The starting design is an 80-residue minibinder set against a DUF433 domain-containing protein from a Chloroflexota bacterium. All structures and binding effects here are computed, not measured in the laboratory.

Target sequence: MECGQEPAMNTIESIDLIYRNPNIRGGRPCIVDTSLRVMDIVNAMRWDGRSPEQMAEAYQITLGQVYAALSYYYCNQAEIDADIREDERKSQAIAEEVLADKNSLYSRLQRYKQDDDFRAALSEAMEASDENRTARIRELFAKMAAKEQKVNACPARTVKSLE

Starting design: MARRRFGGGAGDPEYRRELIRLMQEAIRAFVNDDDDELKRALREIQALDLPDDVPEPPPSNPFYFNIWFIRLLAYVEPYF

Backbone model:
Amino acid sequence: MECGQEPAMNTIESIDLIYRNPNIRGGRPCIVDTSLRVMDIVNAMRWDGRSPEQMAEAYQITLGQVYAALSYYYCNQAEIDADIREDERKSQAIAEEVLADKNSLYSRLQRYKQDDDFRAALSEAMEASDENRTARIRELFAKMAAKEQKVNACPARTVKSLE
Amino acid sequence: MARRRFGGGAGDPEYRRELIRLMQEAIRAFVNDDDDELKRALREIQALDLPDDVPEPPPSNPFYFNIWFIRLLAYVEPYF
């Protein structure tokens, strides 16, 4: 369909605010001069209920950049929504694998946090200087792992060193 | 995702030390059920100029911060 006069064609104007680079965010569409993805703007709108003005302030970008991301999304919904679903699926699958591993750091912390002595020892270790803190925390985690091996037949026992 | 500094592919040890420090704070917050401090520590990690191999933060959804914390724990596990 032609607009205006037959010999005069519409001049297409570009808003060059969305880019892709294979080395940035997996080649996903991003806002120019940032590494913010279009899907990051979409998800902020969906989950936080943020207005475009609030997003511009929170991300320190222009309102034009926010609206360009939203415009790109509405012009490419199927692709962007599929990207969002895939990212969520991958993240959840990794988390489920970690949760199923009884020896993962996360699973160990879930057990250790139930022990008042562990919580107190961790708080005390956190008071050390950065160099000493790391060593003390590693030592505390090693003690907890050894205690769990020792009391496998009595699972009610915890980090208590005298019990 | 933040831009890497010049030479960031060589593994700047300052970022690793800061990531470990913030993860120690996140672990303490998690252990004490201090959800506000956990989110604060995770937001500080999100602000770091992290190497590409660190798990990417989820979009701004606060419920997905727990998933990100789980992935970060797996990433930093060798240091604990």
């Amino acid at each position: 369909m032609e607009c205006g006069q037959e010999p005069a064609m519409n001049t297409i104007e570009s808003i060059d605010l969305i880019y892709r680079n294979p080395n940035i965010r997996g080649g996903r569409p991003c806002i120019v001069d940032t590494s913010l993805r279009v899907m990051d703007i979409v998800n902020a709108m969906r989950w936080d209920g943020r207005s475009p003005e609030q997003m511009a302030e929170a991300y320190q970008i222009t309102l034009g950049q926010v609206y360009a991301a939203l415009s790109y999304y509405y012009c490419n919904q199927a692709e962007i929504d599929a990207d969002i679903r895939e990212d969520e699926r991958k993240s959840q699958a990794i988390a489920e694998e970690v949760l199923a591993d009884k020896n993962s750091l996360y699973s160990r912390l879930q057990r250790y946090k139930q022990d008042d002595d562990f919580r107190a020892a961790l708080s005390e270790a956190m008071e050390a200087s950065d160099e000493n803190r790391t060593a003390r925390i590693r030592e505390l985690f090693a003690k907890m792992a050894a205690k769990e091996q020792k009391v496998n037949a009595c699972p009610a026992r915890t980090v208590k060193s005298l019990e | 995702m933040a831009r890497r500094r010049f030479g960031g592919g060589a593994g700047d040890p300052e970022y690793r030390r800061e990531l470990i420090r913030l993860m120690q704070e996140a672990i303490r917050a998690f252990v004490n059920d201090d959800d506000d401090e956990l989110k604060r520590a995770l937001r500080e990690i999100q602000a770091l100029d992290l190497p590409d191999d660190v798990p990417e933060p989820p979009p701004s959804n606060p419920f997905y911060f727990n998933i990100w914390f789980i992935r970060l724990l797996a990433y930093v596990e060798p240091y604990f």

On the binder's first helix, Gln24, Ile27, Phe30 and Val31 cover a helical target surface that includes Tyr106, Leu109, Phe118 and Met126, while binder Asp33 forms a salt bridge with target Lys113. The third helix runs along the target from Glu88 to Leu109, and the preceding loop reaches target Arg25, Arg37 and Trp47. The binder's terminal Phe80 rests against target Leu105, Ile137 and Phe141.

Each trial swaps binder residues in the parent sequence, the best design so far. Swaps carry forward only where stated.

## Trial 1

Glutamine goes in place of Arg28, glutamate in place of Asp52 and arginine in place of Ile67. Arg28 touches target Met126, Ile67 meets target Ser91 and Ala95, and Asp52 has no steady partner. Predicted binding verdict: steady. Gln28 keeps its contact, Arg67 adds a hydrogen bond to target Gln92, and the pose shifts.

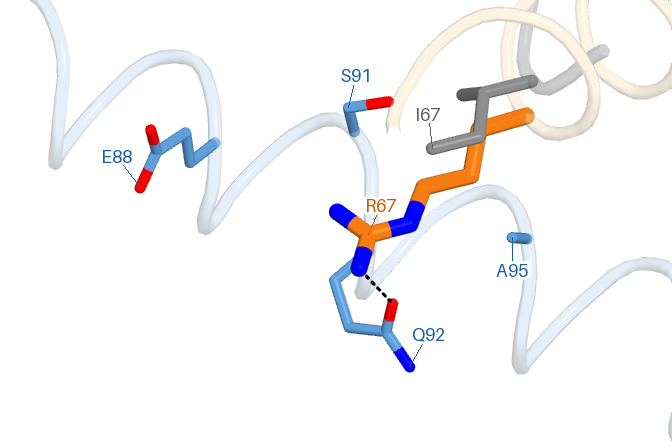
Arginine (orange) in place of Ile67 (gray), with target Glu88, Ser91, Gln92 and Ala95 (blue). Only one of the repeated predictions is pictured each time, with dashes for its possible hydrogen bonds; the description keeps to bonds found in a majority of the models.

## Trial 2

Arginine in place of Ile67 returns, with tyrosine in place of the unengaged Phe6 and histidine in place of Tyr64, which touches target Glu88. Computed affinity shows no departure from the parent sequence. His64 hydrogen-bonds to that glutamate and Arg67 forms a salt bridge with it, perhaps only repaying the cost of shedding water.

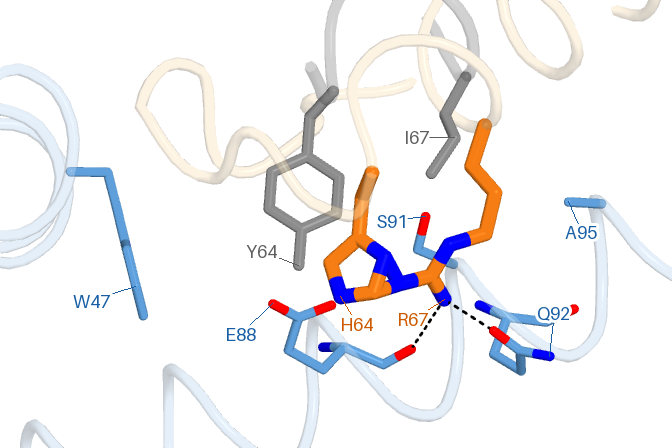
Arginine and histidine in place of Ile67 and Tyr64, with target Trp47, Glu88 and Gln92.

## Trial 3

Serine in place of Asp12, which lacks a steady contact, joins glutamine in place of Arg28 and arginine in place of Ile67. On these swaps, predicted binding is unaffected. Arg67 again hydrogen-bonds to target Gln92, suggesting that this site accepts a polar side chain without rewarding it.

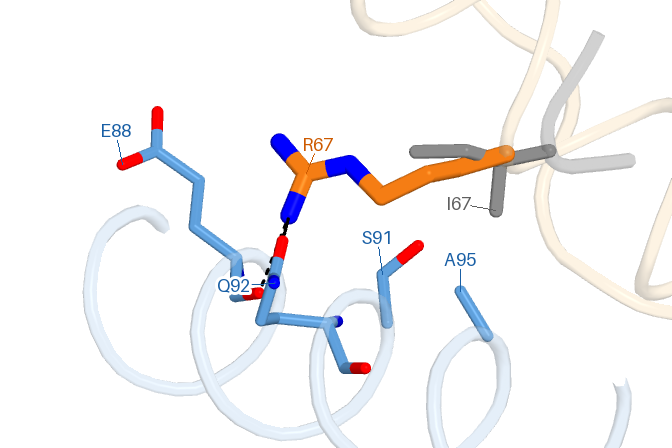
Arginine in place of Ile67, with target Gln92 and Ala95.

## Trial 4

Arginine goes in place of the unengaged Met1, tryptophan in place of Glu25, which grazes target Met126, and valine in place of Ile70, which meets target Ala95, Val98 and Tyr106. Should the binder carry these, its affinity is expected to hold steady. Val70 keeps those partners, so a smaller branched side chain apparently suffices. Arg1 and Trp25 only skim the target.

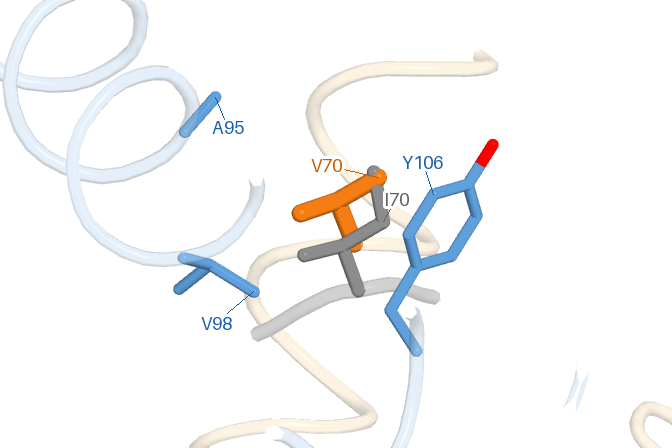
Valine in place of Ile70, with target Ala95, Val98 and Tyr106.

## Trial 5

Asparagine goes in place of Asp49 and leucine in place of Pro58, neither old residue having a steady partner. The pair counts as neutral for predicted binding. Asn49 brushes target Ser35 and Leu58 brushes target Asp87 and Ser91, probably too lightly to matter.

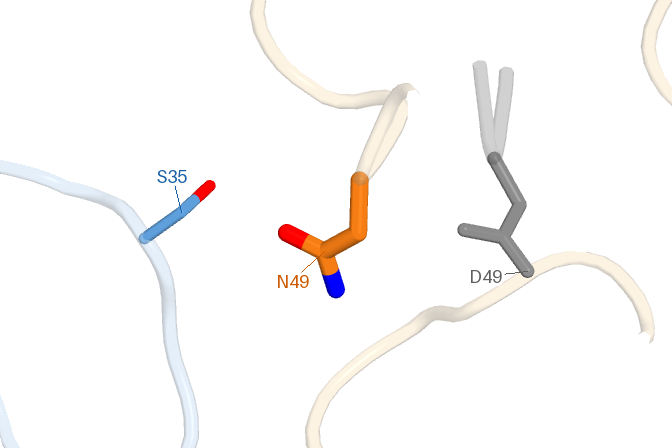
Asparagine in place of Asp49, with target Ser35.

## Trial 6

Tyrosine goes in place of Phe6, glutamate in place of Asp35 and isoleucine in place of Arg71. Of the old residues, only Arg71 engages the target, hydrogen-bonding to its Ser91 and touching its Ile94. Predicted binding verdict: improved. All three swaps carry forward.

Ile71 lies against both target residues, while Tyr6 and Glu35 find no steady partner. Binder Pro55 settles onto target Lys90 and Ile94, and binder Glu56 stops leaning on target Arg25. A compact nonpolar residue may suit the surface around target Ile94 better than a long charged one, though no swap is tested alone.

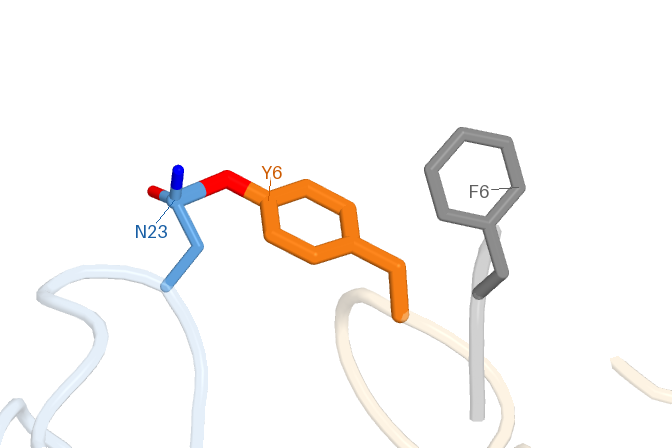
Tyrosine in place of Phe6, with target Asn23 and the old binder overlaid on the new pose.

## Trial 7

Isoleucine goes in place of Pro59, which rests on target Asn43 and Trp47, and lysine in place of the unengaged Phe65. Modelled affinity stays level with the parent sequence. Neither new residue holds a contact, but binder Ser60 reaches target Asp48, possibly compensating.

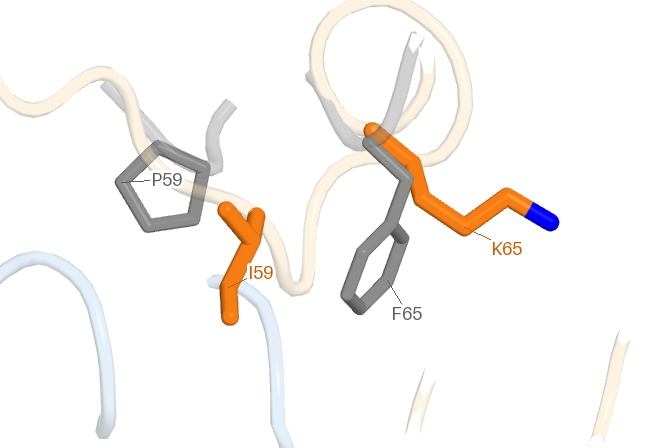
Isoleucine and lysine in place of Pro59 and Phe65, overlaid, with no target residue close enough to draw.

## Trial 8

Asparagine goes in place of Arg43, and leucine in place of both Pro57 and Ile71. Arg43 pairs with target Asp48 but lies near target Arg50; the other two touch target Ser91. Here, predicted binding is unaffected. The leucines preserve the old contacts, while Asn43 gives up both an attraction and a repulsion, which may cancel.

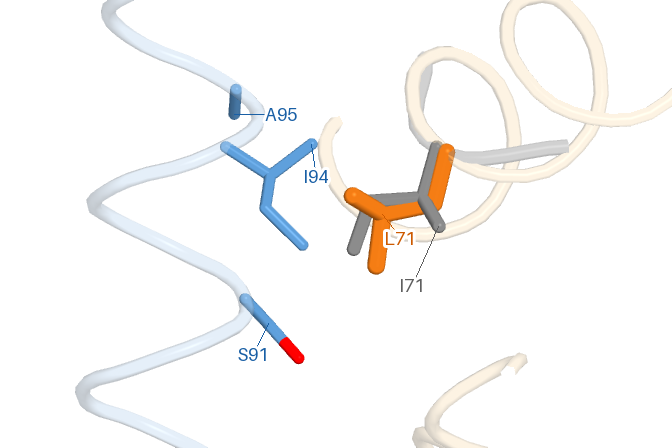
Leucine in place of Ile71, with target Ser91, Ile94 and Ala95.

## Trial 9

Lysine goes in place of the unengaged Met1, tyrosine in place of Glu25, beside target Met126, and leucine in place of Phe69, which contacts target Tyr106 and Leu109. With these aboard, affinity is expected to hold. Tyr25 sits more firmly on the methionine while Leu69 merely grazes target Tyr106, plausibly an even trade.

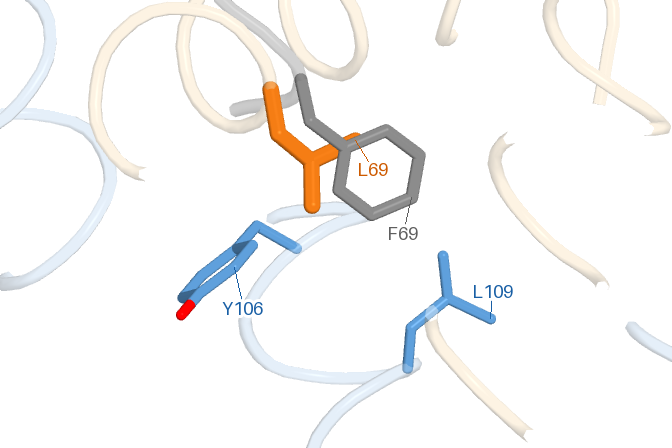
Leucine in place of Phe69, with target Tyr106 and Leu109.

## Trial 10

Glutamine goes in place of Arg4, which touches target Ser35 near target Arg25, and alanine in place of Leu73, which meets target Leu105 and Tyr106. The call on computed binding is neutral. Gln4 sheds both the contact and the like-charge neighbour. Ala73 keeps its partners, suggesting that bulk is dispensable there.

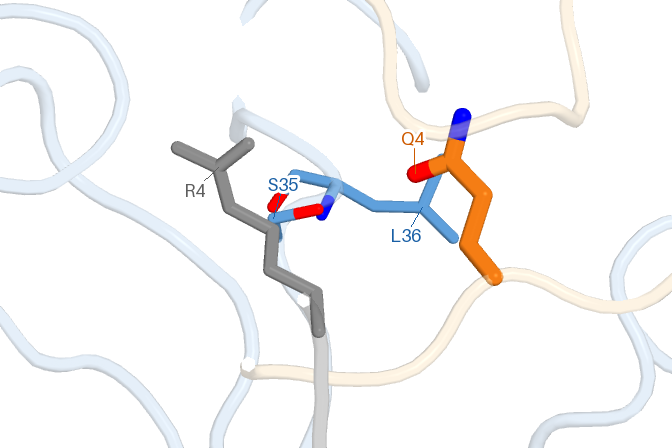
Glutamine in place of Arg4, overlaid, with target Ser35 and Leu36.

## Trial 11

Proline goes in place of Phe30 and methionine in place of Phe69. Both phenylalanines contact target Tyr106 and Leu109; Phe30 also meets target Gln110 and Lys113, with a backbone hydrogen bond to the latter. Predicted binding verdict: greatly worsened.

Both new residues make only glancing contact. Binder Val31 loses target Phe118, and binder Asp33 loses its salt bridge. Proline lacks the backbone hydrogen a helix needs and probably distorts the first helix, although the methionine may share the blame.

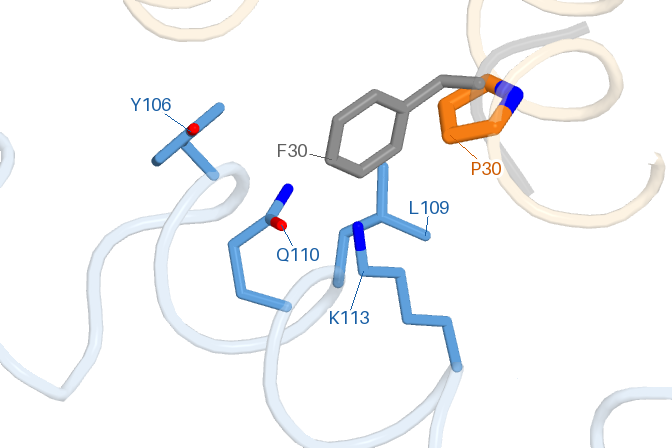
Proline in place of Phe30, with target Tyr106, Leu109, Gln110 and Lys113.

## Trial 12

Leucine goes in place of the unengaged Tyr6, and tryptophan in place of Tyr64, which now just brushes target Trp47. Predicted affinity shows no departure from the parent sequence. Neither replacement finds a steady partner, so little seems to be at stake.

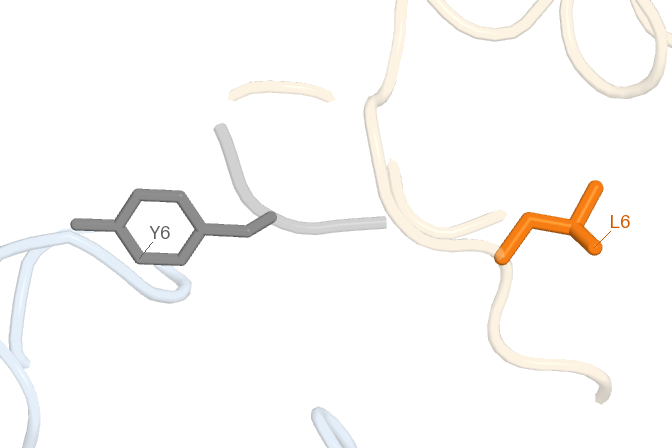
Leucine in place of Tyr6, overlaid, with no target residue close enough to draw.

## Trial 13

Histidine goes in place of the unengaged Ala2, and glycine in place of Pro59, the neighbour of target Asn43 and Trp47. As for modelled binding, it is unaffected. Gly59 retains only faint contact, His2 grazes target Gln60, and binder Ile70 loses target Leu99. The proline ring again appears nonessential.

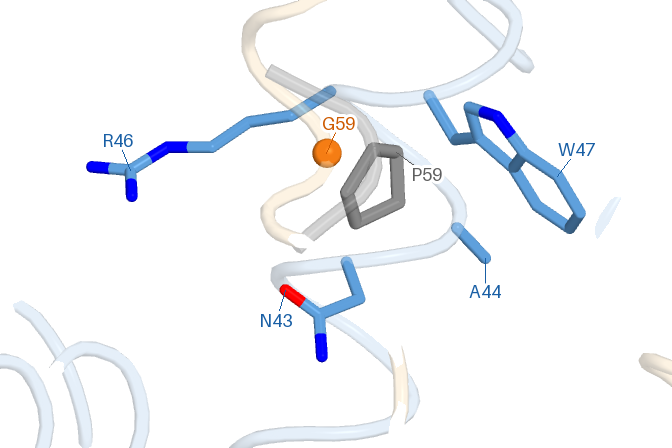
Glycine in place of Pro59, with target Asn43, Ala44, Arg46 and Trp47.

## Trial 14

Glycine goes in place of Glu56, near the like-charged target Asp40, and aspartate in place of Tyr64, which skims target Trp47. Should the binder carry both, its predicted affinity holds steady. Gly56 hydrogen-bonds through its backbone to target Asp87, and Asp64 is unengaged. Added loop flexibility may offset the relief from repulsion.

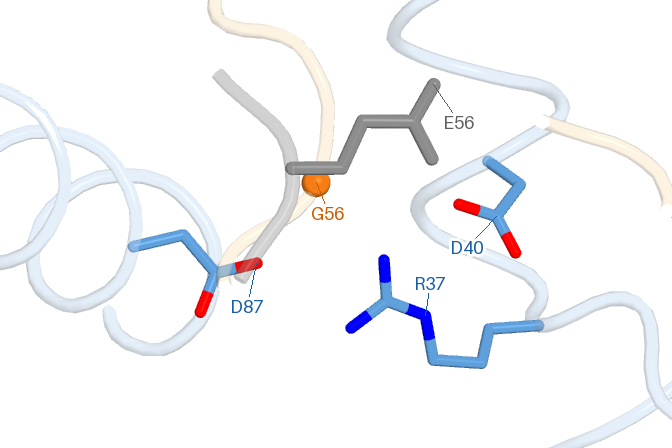
Glycine in place of Glu56, with target Arg37, Asp40 and Asp87.

## Trial 15

Tyrosine goes in place of Phe30, seated around target Leu109, and phenylalanine in place of Tyr79, whose backbone bonds to target Arg138. These rate as neutral for predicted binding. Tyr30 keeps most of the old contacts, probably because the ring survives. Phe79 loses the hydrogen bond, and binder Phe80 leaves target Phe141.

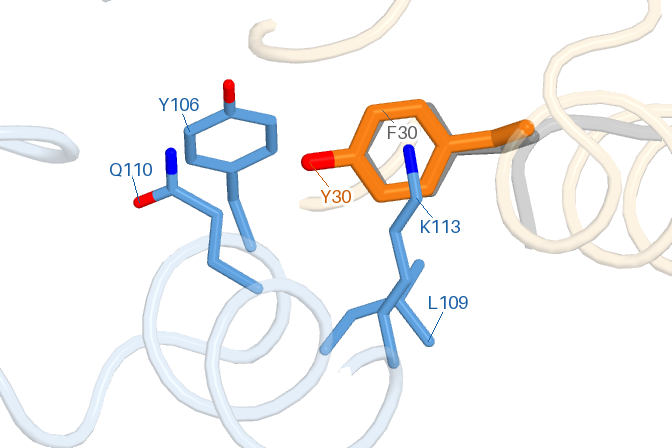
Tyrosine in place of Phe30, with target Tyr106, Leu109, Gln110 and Lys113.

## Trial 16

Tyrosine goes in place of Arg4, histidine in place of Phe30 and valine in place of Ile67, whose respective target partners include Ser35, Leu109 and Ser91. Predicted binding verdict: steady. Tyr4 reaches target Leu36 and Tyr59, while His30 keeps target Leu109 and hydrogen-bonds to target Gln110. These gains may balance lighter contact from binder Val31, Val67 and Phe80.

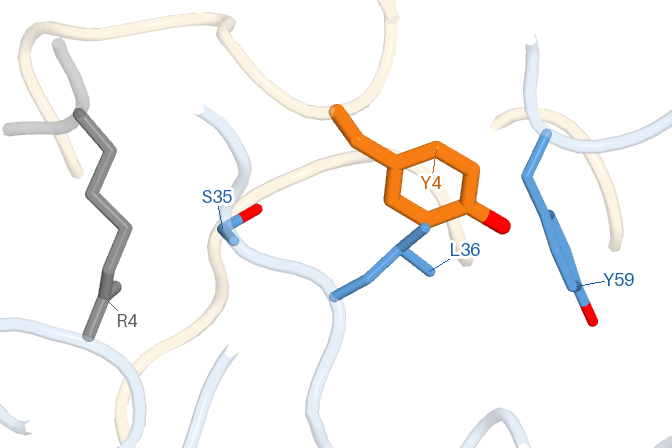
Tyrosine in place of Arg4, overlaid, with target Ser35, Leu36 and Tyr59.

## Trial 17

Glutamate goes in place of Asp52, which now touches target Arg25 and hydrogen-bonds to the backbone of target Gly26, and leucine in place of Pro58, now against target Glu88. Computed affinity shows an improvement over the parent sequence, and both swaps carry forward.

The backbones of Glu52 and Leu58 hydrogen-bond to target Arg25 and Glu88 respectively, and binder Asp53 gains salt bridges with target Arg28 and Arg37. The loop probably resettles to present its acid to this basic patch. Each swap appeared in a neutral trial on the starting design, so the gain may depend on their pairing or on the newer parent sequence.

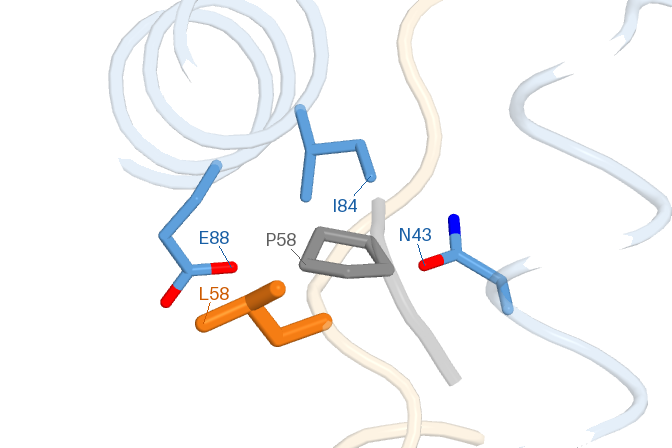
Leucine in place of Pro58, with target Asn43, Ile84 and Glu88.

## Trial 18

Glutamine goes in place of Arg28, on target Met126, and asparagine in place of Asp49, on target Thr34. On this pair, predicted binding is unaffected. Gln28 keeps its partner, Asn49 moves to target Ser35 and Leu36, and binder Asp53 loses its bridge to target Arg37, which may therefore be expendable.

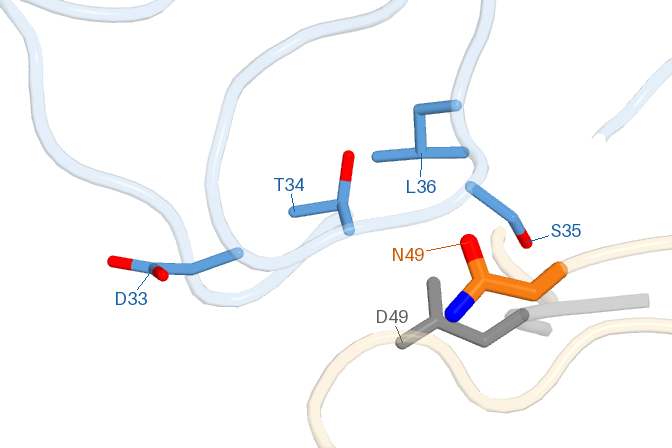
Asparagine in place of Asp49, with target Asp33, Thr34, Ser35 and Leu36.

## What the predictions favor

The best design comes from trial 17. It carries Tyr6, Glu35, Glu52, Leu58 and Ile71, has a confidently modelled interface, and is predicted to bind better than the start.

Final design: MARRRYGGGAGDPEYRRELIRLMQEAIRAFVNDDEDELKRALREIQALDLPEDVPEPLPSNPFYFNIWFIILLAYVEPYF

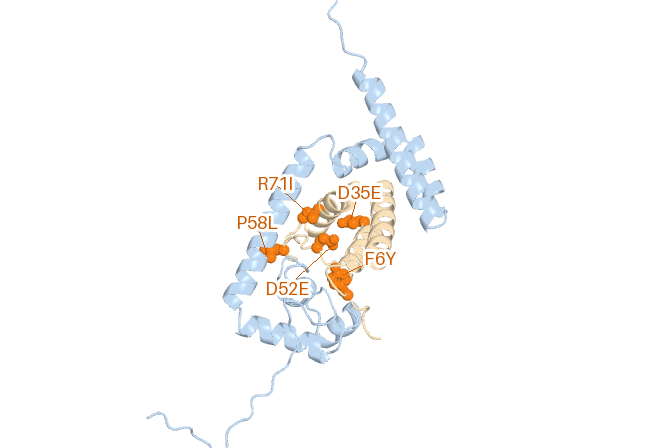
The final complex, with the target pale blue, the binder pale orange and changed side chains as orange spheres.

The predictions favor an intact first helix that lays Ile27, a flat ring at position 30 and Val31 on the target surface around Leu109, flanked by polar contacts from binder Gln24 and Asp33. Nonpolar side chains at binder positions 70, 73 and 80 cover the adjoining hydrophobic surface, with smaller ones tolerated at 70 and 73. Position 71 appears to prefer isoleucine or leucine to arginine. In the loop, the favored arrangement has Glu52 and Leu58 making backbone hydrogen bonds and Asp53 facing the target's arginines.

Extra polar contacts at binder positions 64 and 67 bring no predicted gain. The change to avoid is proline at position 30, at least alongside methionine at 69, which strips away aromatic contacts and probably disturbs the first helix.